Researcher: The binder covers a helical stretch of the target and the loop after it, a surface of arginines, aromatic rings and an aspartate. The target is a 4Fe-4S ferredoxin-type domain-containing protein from Spirochaetota, possibly just one domain of it.

Target sequence: MEAVKKKCSESLDQICTGCSYCDHCPMGIPVPKLMDAANYLKLYRNPEKVLDRLRFHWGFGRSAENIITRCNSCGKCENLCTQKLPIRRRLIELAPFMEQLIKK

Starting 70-residue minibinder: SFRLERARRMADRLPGEEGQTAKNFVLEYIENGPERAREAARYIIREFGDDMSPKMREFVEVAQELVAEN

In silico complex, binder last:
């Protein structure tokens, strides 16, 4: 039975590959960088790795604005995503991590 | 300082994610001081590891000296 292999394959298919097709947010949210950071939440369930990736790799948290709050839920990023990932949900999951960074 | 300007120039010459991450180290040092920048340097060493390009290794050496000055 292939059910176990299919479930494993579907789980791996939930990881963003970094194609960056979603880099057209009209509100100026850098969606590809945030999807990269969200991979660390999905793969490792490790809050500290997510914070380090956001801050030291991508440079988030240097202003007082939580840039994720710009989201107007238009869905353009999800329409562009070839993997059909739930980008808005992942941004919601990242928002508290971003909030923690801006409170230096 | 001469080391900070050297670090900035080295970061500007690094391509891709190494360059972006090196620039973020420089910004940490300028905005938040050497203790915070030391955390950024530790991130670089941990994340890139033995796969660092030779130019990134040179950057890390300068970055470590810079945070040790203070």
């Amino acid at each position: 039975m292939e059910a176990v292999k299919k479930k494993c394959s579907e789980s791996l298919d939930q990881i963003c590959t970094g194609c960056s097709y979603c880099d057209h947010c009209p509100m100026g949210i850098p969606v590809p960088k945030l999807m990269d950071a969200a991979n660390y939440l999905k793969l490792y369930r490790n809050p500290e790795k997510v914070l380090d990736r956001l801050r030291f790799h991508w440079g988030f948290g240097r202003s007082a604005e939580n840039i994720i709050t710009r989201c107007n839920s238009c869905g353009k990023c999800e329409n562009l995503c070839t993997q059909k990932l739930p980008i808005r949900r992942r941004l919601i999951e990242l928002a508290p991590f971003m909030e923690q960074l801006i409170k230096k | 300082s001469f080391r900070l300007e050297r670090a900035r120039r080295m970061a500007d010459r690094l391509p891709g994610e190494e360059g972006q991450t090196a620039k973020n180290f420089v910004l940490e040092y300028i905005e938040n001081g050497p203790e915070r920048a030391r955390e950024a340097a530790r991130y670089i060493i941990r994340e890139f590891g033995d796969d660092m390009s030779p130019k990134m290794r040179e950057f890390v050496e300068v970055a470590q000296e810079l945070v040790a000055e203070n």

Modeller: The binder's second and third helices face target residues Asp52, Arg53, Arg55, Phe56, His57 and Trp58, along with Gly59 and Arg62 in the loop. Every structure and outcome here comes from computation, with no laboratory measurement behind it. Replacements are always in the binder, and each candidate is compared with the parent, the best design so far.

Researcher: What comes of p.Gln20Thr + p.Thr21Val + p.Arg36Glu? Gln20 rests against target Trp58, Thr21 grazes target Phe56 and His57, and Arg36 sits near the like-charged target Arg55.

Modeller: The set is expected to enhance affinity and becomes the parent. Thr20 keeps the Trp58 contact, Val21 settles against His57, and Glu36 forms a salt bridge with Arg55. Turning repulsion into attraction probably helps, as may a nonpolar valine beside a ring, but their contributions cannot be separated.

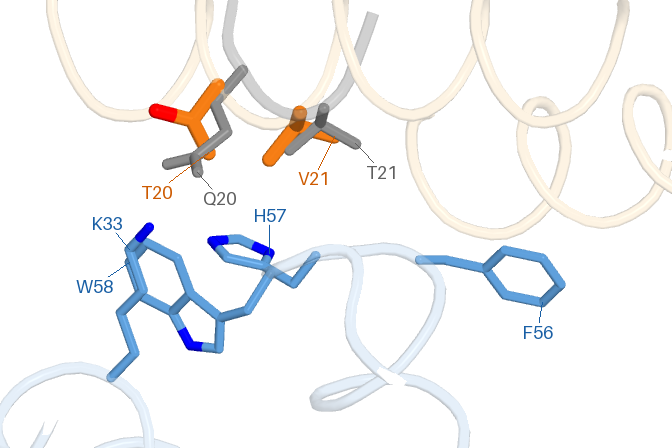
Binder replacements p.Gln20Thr + p.Thr21Val near target Phe56, His57 and Trp58, with old side chains gray, new ones orange and target residues blue. Dashes in these pictures mark polar contacts in a single prediction; the discussion ignores those that don't recur across predictions.

Researcher: And p.Asn24Ser + p.Glu28Gln + p.Tyr43Phe? Asn24 hydrogen-bonds to the target's His57 backbone and Arg62. Glu28 pairs with target Arg55 and Arg62 and contacts Phe56. Tyr43 lies against target Asp52, Phe56 and His57, hydrogen-bonding to Arg53 and His57.

Modeller: These are predicted to weaken binding greatly, leaving no reliable arrangement of the complex. Serine is shorter, glutamine lacks the charge and phenylalanine lacks the hydroxyl, so several polar links are probably lost together.

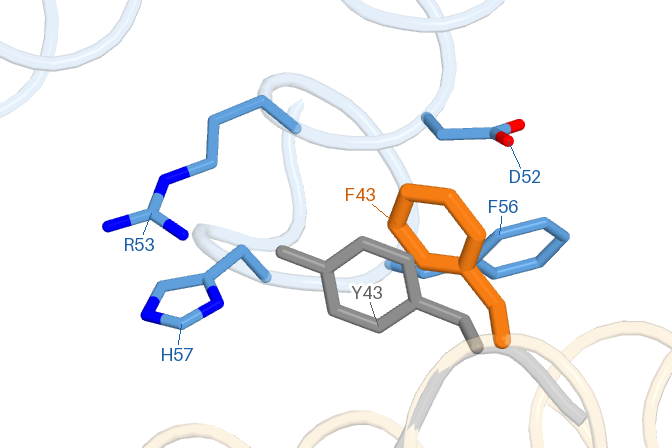
Replacement p.Tyr43Phe, overlaid on the parent's pose, with target Asp52, Arg53, Phe56 and His57.

Researcher: Glu17 makes a salt bridge with target Arg53, hydrogen-bonds to His57 and leans on Trp58, while binder Phe48 also touches His57. How does p.Glu17Ser + p.Phe48Leu fare?

Modeller: It is expected to reduce affinity sharply, and the binder's placement becomes uncertain. Serine has neither glutamate's reach nor its charge, and leucine offers no ring to His57. Either loss could be responsible.

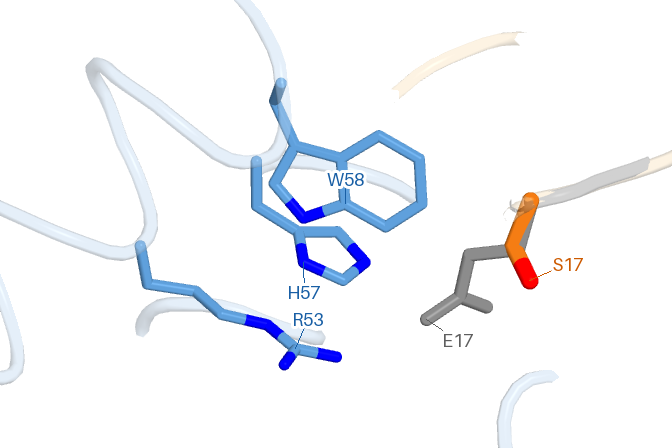
Replacement p.Glu17Ser, overlaid on the parent's pose, with target Arg53, His57 and Trp58.

Researcher: Consider p.Asn32Leu + p.Glu36Asn + p.Glu47Thr. Asn32 only brushes target Arg55, whereas Glu36 and Glu47 form salt bridges with target Arg55 and Arg53, respectively.

Modeller: That combination is predicted to weaken binding. Leu32 remains marginal, and Asn36 and Thr47 only skim the target, with both bridges gone. Binder Asn24 also rearranges its hydrogen bonds, trading the His57 backbone for those of Arg55 and Phe56. Lost charge pairing is a plausible cause, though no single position is implicated.

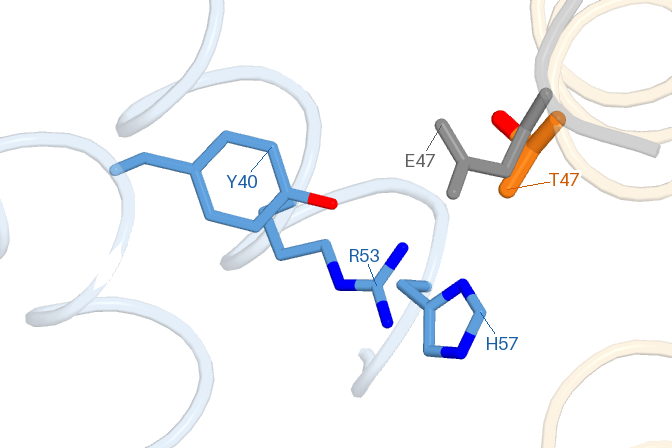
Replacement p.Glu47Thr with target Tyr40, Arg53 and His57.

Researcher: What about p.Asn24His + p.Leu27Ala + p.Glu31Asn? All meet target Arg62: Asn24 through a backbone hydrogen bond, Leu27 by nonpolar contact and Glu31 by a salt bridge. Asn24 also bonds to the target's His57 backbone.

Modeller: They are expected to reduce affinity steeply, and no dependable complex emerges. Arg62 would lose both a nonpolar support and a countercharge, while histidine may be too bulky for asparagine's place.

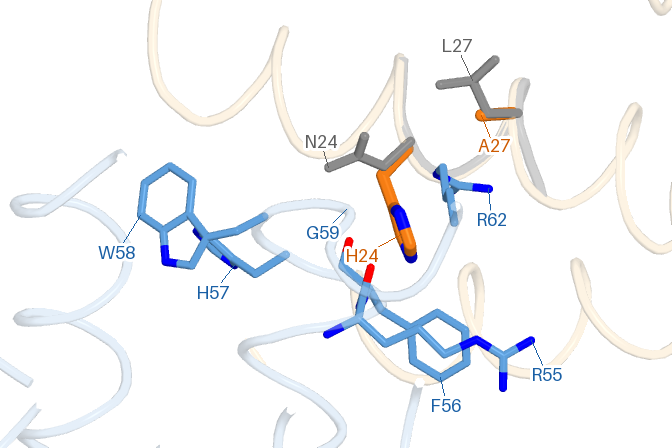
Replacements p.Asn24His + p.Leu27Ala, overlaid on the parent's pose, with target His57, Gly59 and Arg62.

Researcher: Val21 sits against target His57, and Ala40 against target Phe56. What happens with p.Val21Glu + p.Ala40Trp?

Modeller: The pair is predicted to weaken binding severely. With the docking unresolved, I can only infer that tryptophan crowds Phe56, or that a charge suits valine's close contact poorly.

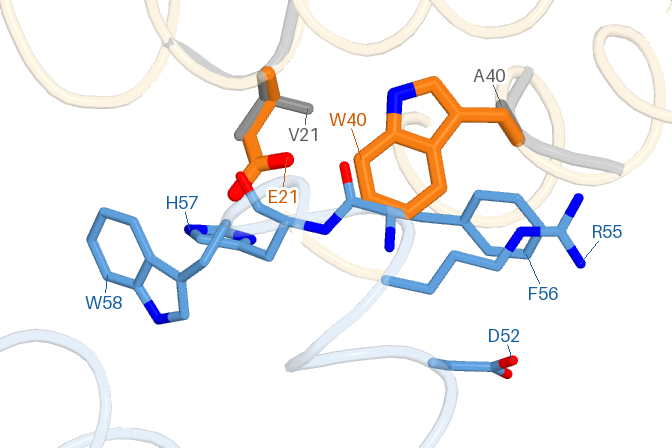
Replacements p.Val21Glu + p.Ala40Trp, overlaid on the parent's pose, with target Phe56, His57 and Trp58.

Researcher: Take p.Asn24Leu + p.Glu47Ile, at the binder's hydrogen bond to the target's His57 backbone and its salt bridge from position 47 to target Arg53.

Modeller: A large drop in affinity is expected, with no trustworthy placement. Leucine is roughly asparagine's size, but its side chain cannot hydrogen-bond, which may leave target backbone unsatisfied. Isoleucine also gives up the charge pair.

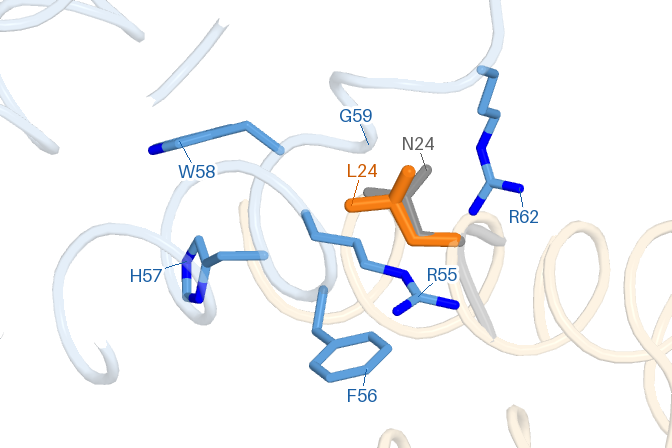
Replacement p.Asn24Leu, overlaid on the parent's pose, with target Phe56, His57 and Arg62.

Researcher: How does p.Glu28Ser + p.Glu36Lys + p.Tyr43Phe compare? Both glutamates pair with target Arg55, Glu28 also with Arg62, and Tyr43 hydrogen-bonds to target Arg53 and His57.

Modeller: It is predicted to weaken binding drastically, and the interface is left undefined. Arg55 would lose its acidic partners and face a positive lysine, which probably compounds any cost of removing the tyrosine hydroxyl.

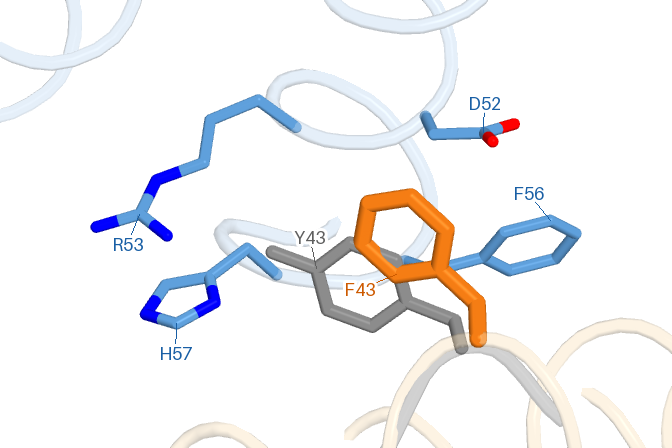
Replacement p.Tyr43Phe, overlaid on the parent's pose, among target Asp52, Arg53, Phe56 and His57.

Researcher: And p.Glu36Ser + p.Ala40Pro + p.Tyr43Phe, along the third helix? Glu36 bridges to target Arg55, while Ala40 and Tyr43 both contact target Phe56.

Modeller: Together they are expected to reduce affinity greatly, without a credible bound structure. Proline may distort the helix, on top of the missing charge and hydroxyl. Phe43 always comes with other replacements, so its own cost is unknown.

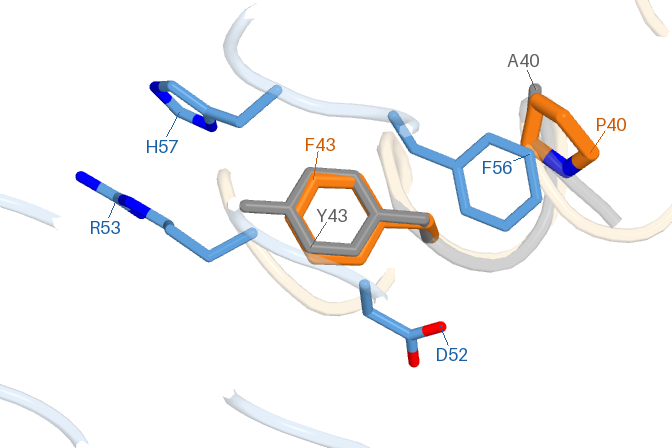
Replacements p.Ala40Pro + p.Tyr43Phe, overlaid on the parent's pose, with target Asp52, Phe56 and His57.

Researcher: Glu39 lies against target Phe56, and Glu47 pairs with target Arg53. What is the outcome for p.Glu39Arg + p.Glu47Thr?

Modeller: This candidate is predicted to strengthen binding, so both replacements pass into the parent. Arg39 keeps the Phe56 contact but brings a like charge near target Arg55, and Thr47 only grazes Arg53 and His57. The contacts do not explain the gain. They do suggest that the Glu47 bridge is dispensable here, so the earlier setback involving Thr47 may owe more to its companion replacements.

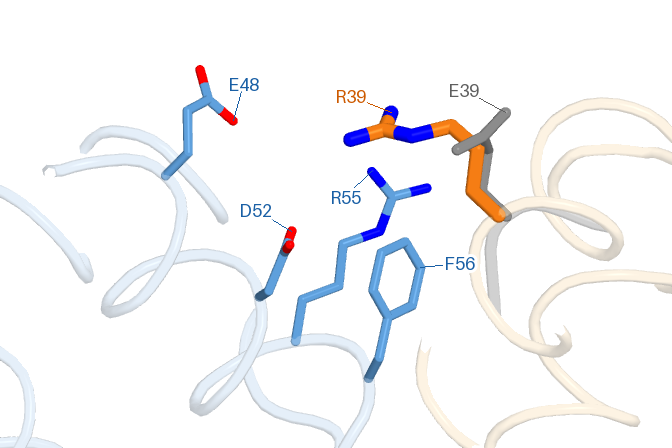
Replacement p.Glu39Arg with target Glu48, Asp52, Arg55 and Phe56.

Researcher: What does p.Glu17Ser + p.Ala40Met do? Glu17 engages target Arg53, His57 and Trp58, and Ala40 touches target Phe56.

Modeller: It is expected to reduce affinity substantially. Ser17 keeps only a faint contact with His57, while Met40 still meets Phe56. Elsewhere, binder Thr20 leaves Trp58 and binder Glu28 loses its close packing with Arg62. The lost Glu17 links, or a nudge from the larger methionine, may loosen the second helix's grip.

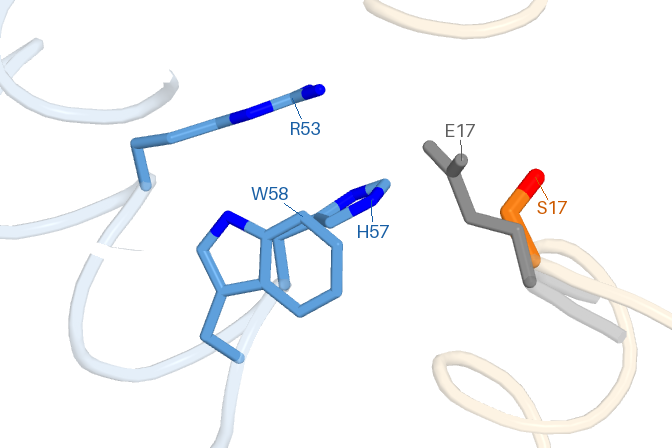
Replacement p.Glu17Ser with target Arg53, His57 and Trp58.

Researcher: On the second helix, Glu17 pairs with target Arg53, Leu27 supports target Arg62, and Glu28 bridges target Arg55 and Arg62. What of p.Glu17Thr + p.Leu27Val + p.Glu28Pro?

Modeller: The set is predicted to weaken binding markedly, and the binder finds no well-defined position. The acidic charges vanish, and all the new residues favor helices less than the old, proline especially. Both pairing and shape probably suffer.

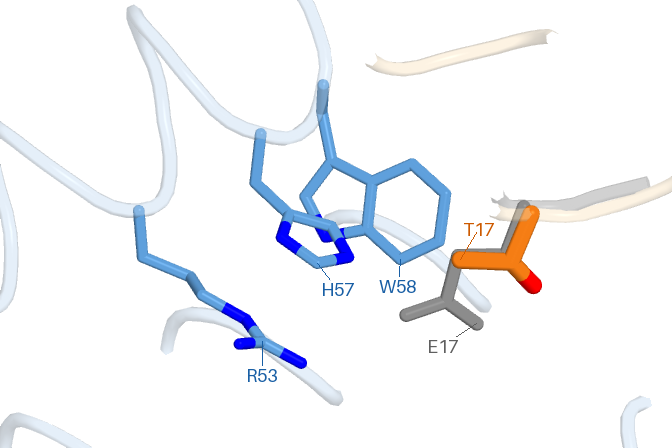
Replacement p.Glu17Thr, overlaid on the parent's pose, with target Arg53, His57 and Trp58.

Researcher: Suppose the candidate is p.Glu28Arg + p.Glu31Thr + p.Ala40Arg. Both glutamates pair with target Arg62, Glu28 also with Arg55, and Ala40 adjoins target Phe56.

Modeller: Affinity is expected to fall a long way, with the complex too uncertain to inspect. Removing acids and adding arginines beside the target's own arginines probably turns attraction into repulsion.

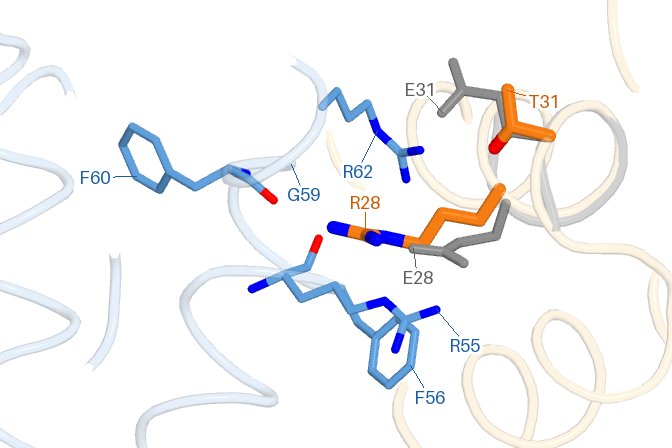
Replacements p.Glu28Arg + p.Glu31Thr, overlaid on the parent's pose, with target Arg55, Phe56 and Arg62.

Researcher: How about p.Leu27Met + p.Glu36Tyr, where Leu27 rests on target Arg62 and Glu36 pairs with target Arg55?

Modeller: That is predicted to weaken binding. Met27 preserves the Arg62 contact, and Tyr36 lies against Arg55 without a salt bridge. Binder Arg39 is no longer close to Arg55, but this relief seems insufficient. The missing charge pair is the likelier cause, though methionine may contribute.

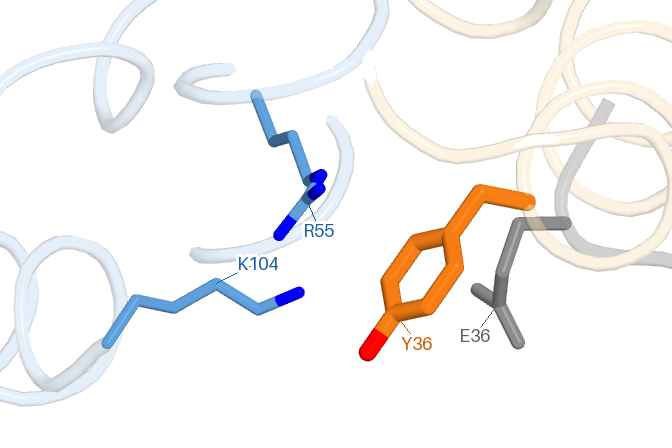
Replacement p.Glu36Tyr with target Arg55 and Lys104.

Researcher: What follows from p.Glu17Met + p.Ala40Arg, given Glu17's links to target Arg53 and His57 and Ala40's contact with target Phe56?

Modeller: The pair is expected to reduce affinity heavily, and no convincing docking results. Methionine has glutamate's reach without its charge, and arginine adds bulk and positive charge where a methyl group sits. Either could account for it.

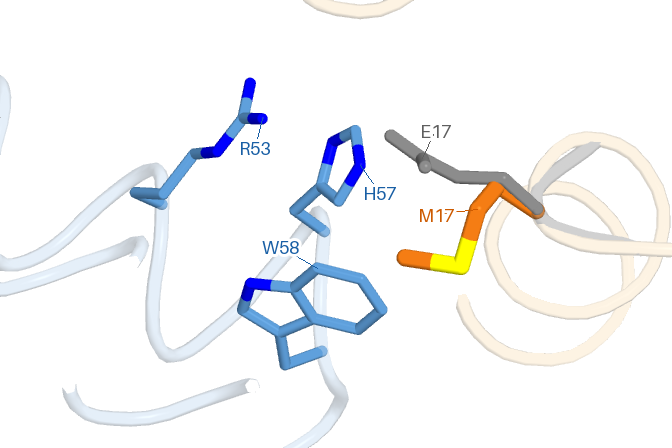
Replacement p.Glu17Met, overlaid on the parent's pose, with target Arg53, His57 and Trp58.

Researcher: And p.Glu17Met + p.Asn32Gly + p.Tyr43Arg? Glu17 and Tyr43 both engage target Arg53 and His57, while Asn32 just brushes target Arg55.

Modeller: These are predicted to weaken binding considerably, leaving the bound arrangement in doubt. Arg53 would lose an acidic partner and gain a positive neighbor, and target Phe56 would lose the tyrosine ring. Glycine may also loosen the helix end.

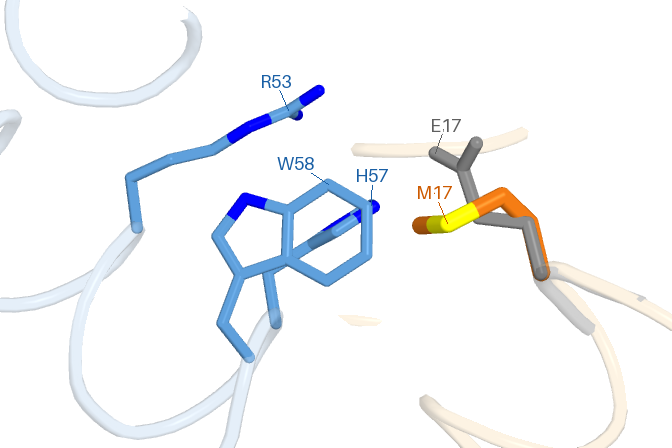
Replacement p.Glu17Met, overlaid on the parent's pose, beside target Arg53, His57 and Trp58.

Researcher: What about p.Glu17Tyr + p.Val21Asn + p.Glu36Asp? Glu17 and Val21 both contact target His57, and the glutamates pair with target Arg53 and Arg55, respectively.

Modeller: The combination is expected to reduce affinity strongly, again without a reliable complex. Tyrosine cannot form the salt bridge, asparagine makes a nonpolar contact polar, and aspartate keeps its charge but may fall short of Arg55. These are inferences, since none is tested alone.

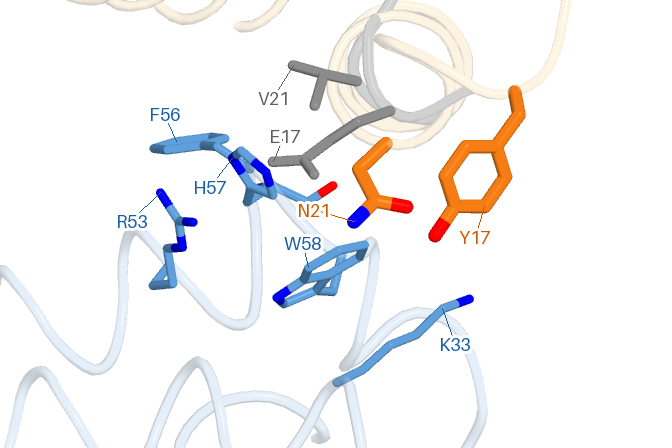
Replacements p.Glu17Tyr + p.Val21Asn, overlaid on the parent's pose, with target Arg53, His57 and Trp58.

Researcher: Which design comes out best overall?

Modeller: The one carrying p.Gln20Thr + p.Thr21Val + p.Arg36Glu + p.Glu39Arg + p.Glu47Thr. It is predicted to bind much more strongly than the start, with a confidently modelled interface.

Its sequence: SFRLERARRMADRLPGEEGTVAKNFVLEYIENGPEEARRAARYIIRTFGDDMSPKMREFVEVAQELVAEN

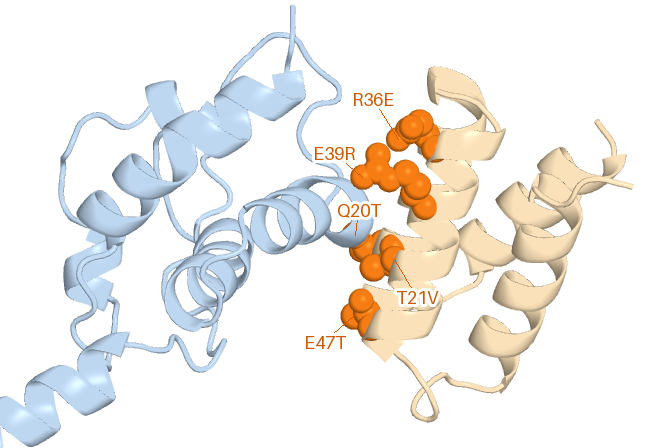
The whole final complex, with the target pale blue, the binder pale orange and side chains that differ from the start as orange spheres.

Researcher: So what does this target want from a binder?

Modeller: The predictions favor glutamates facing its arginines: binder Glu17 at Arg53, Glu28 between Arg55 and Arg62, Glu31 at Arg62 and Glu36 at Arg55. Binder Asn24 supplies a hydrogen bond to the target backbone, and Tyr43 combines a ring against Phe56 and His57 with a hydrogen-bonding hydroxyl. Compact binder residues meet the target's rings, with Thr20 at Trp58, Val21 at His57 and Ala40 at Phe56. Binder Leu27 and Phe48 add nonpolar contact, and binder Arg46, never varied, pairs with target Asp52.

The predictions disfavor removing those glutamates, swapping Asn24 or Tyr43, enlarging Ala40, or putting proline in the helices. Positive charge near the target's arginines is generally unfavorable, although binder Arg39 is accommodated and Glu47 can be given up alongside it. Because every candidate combines replacements, these preferences describe patterns, and the effect of each position alone remains uncertain.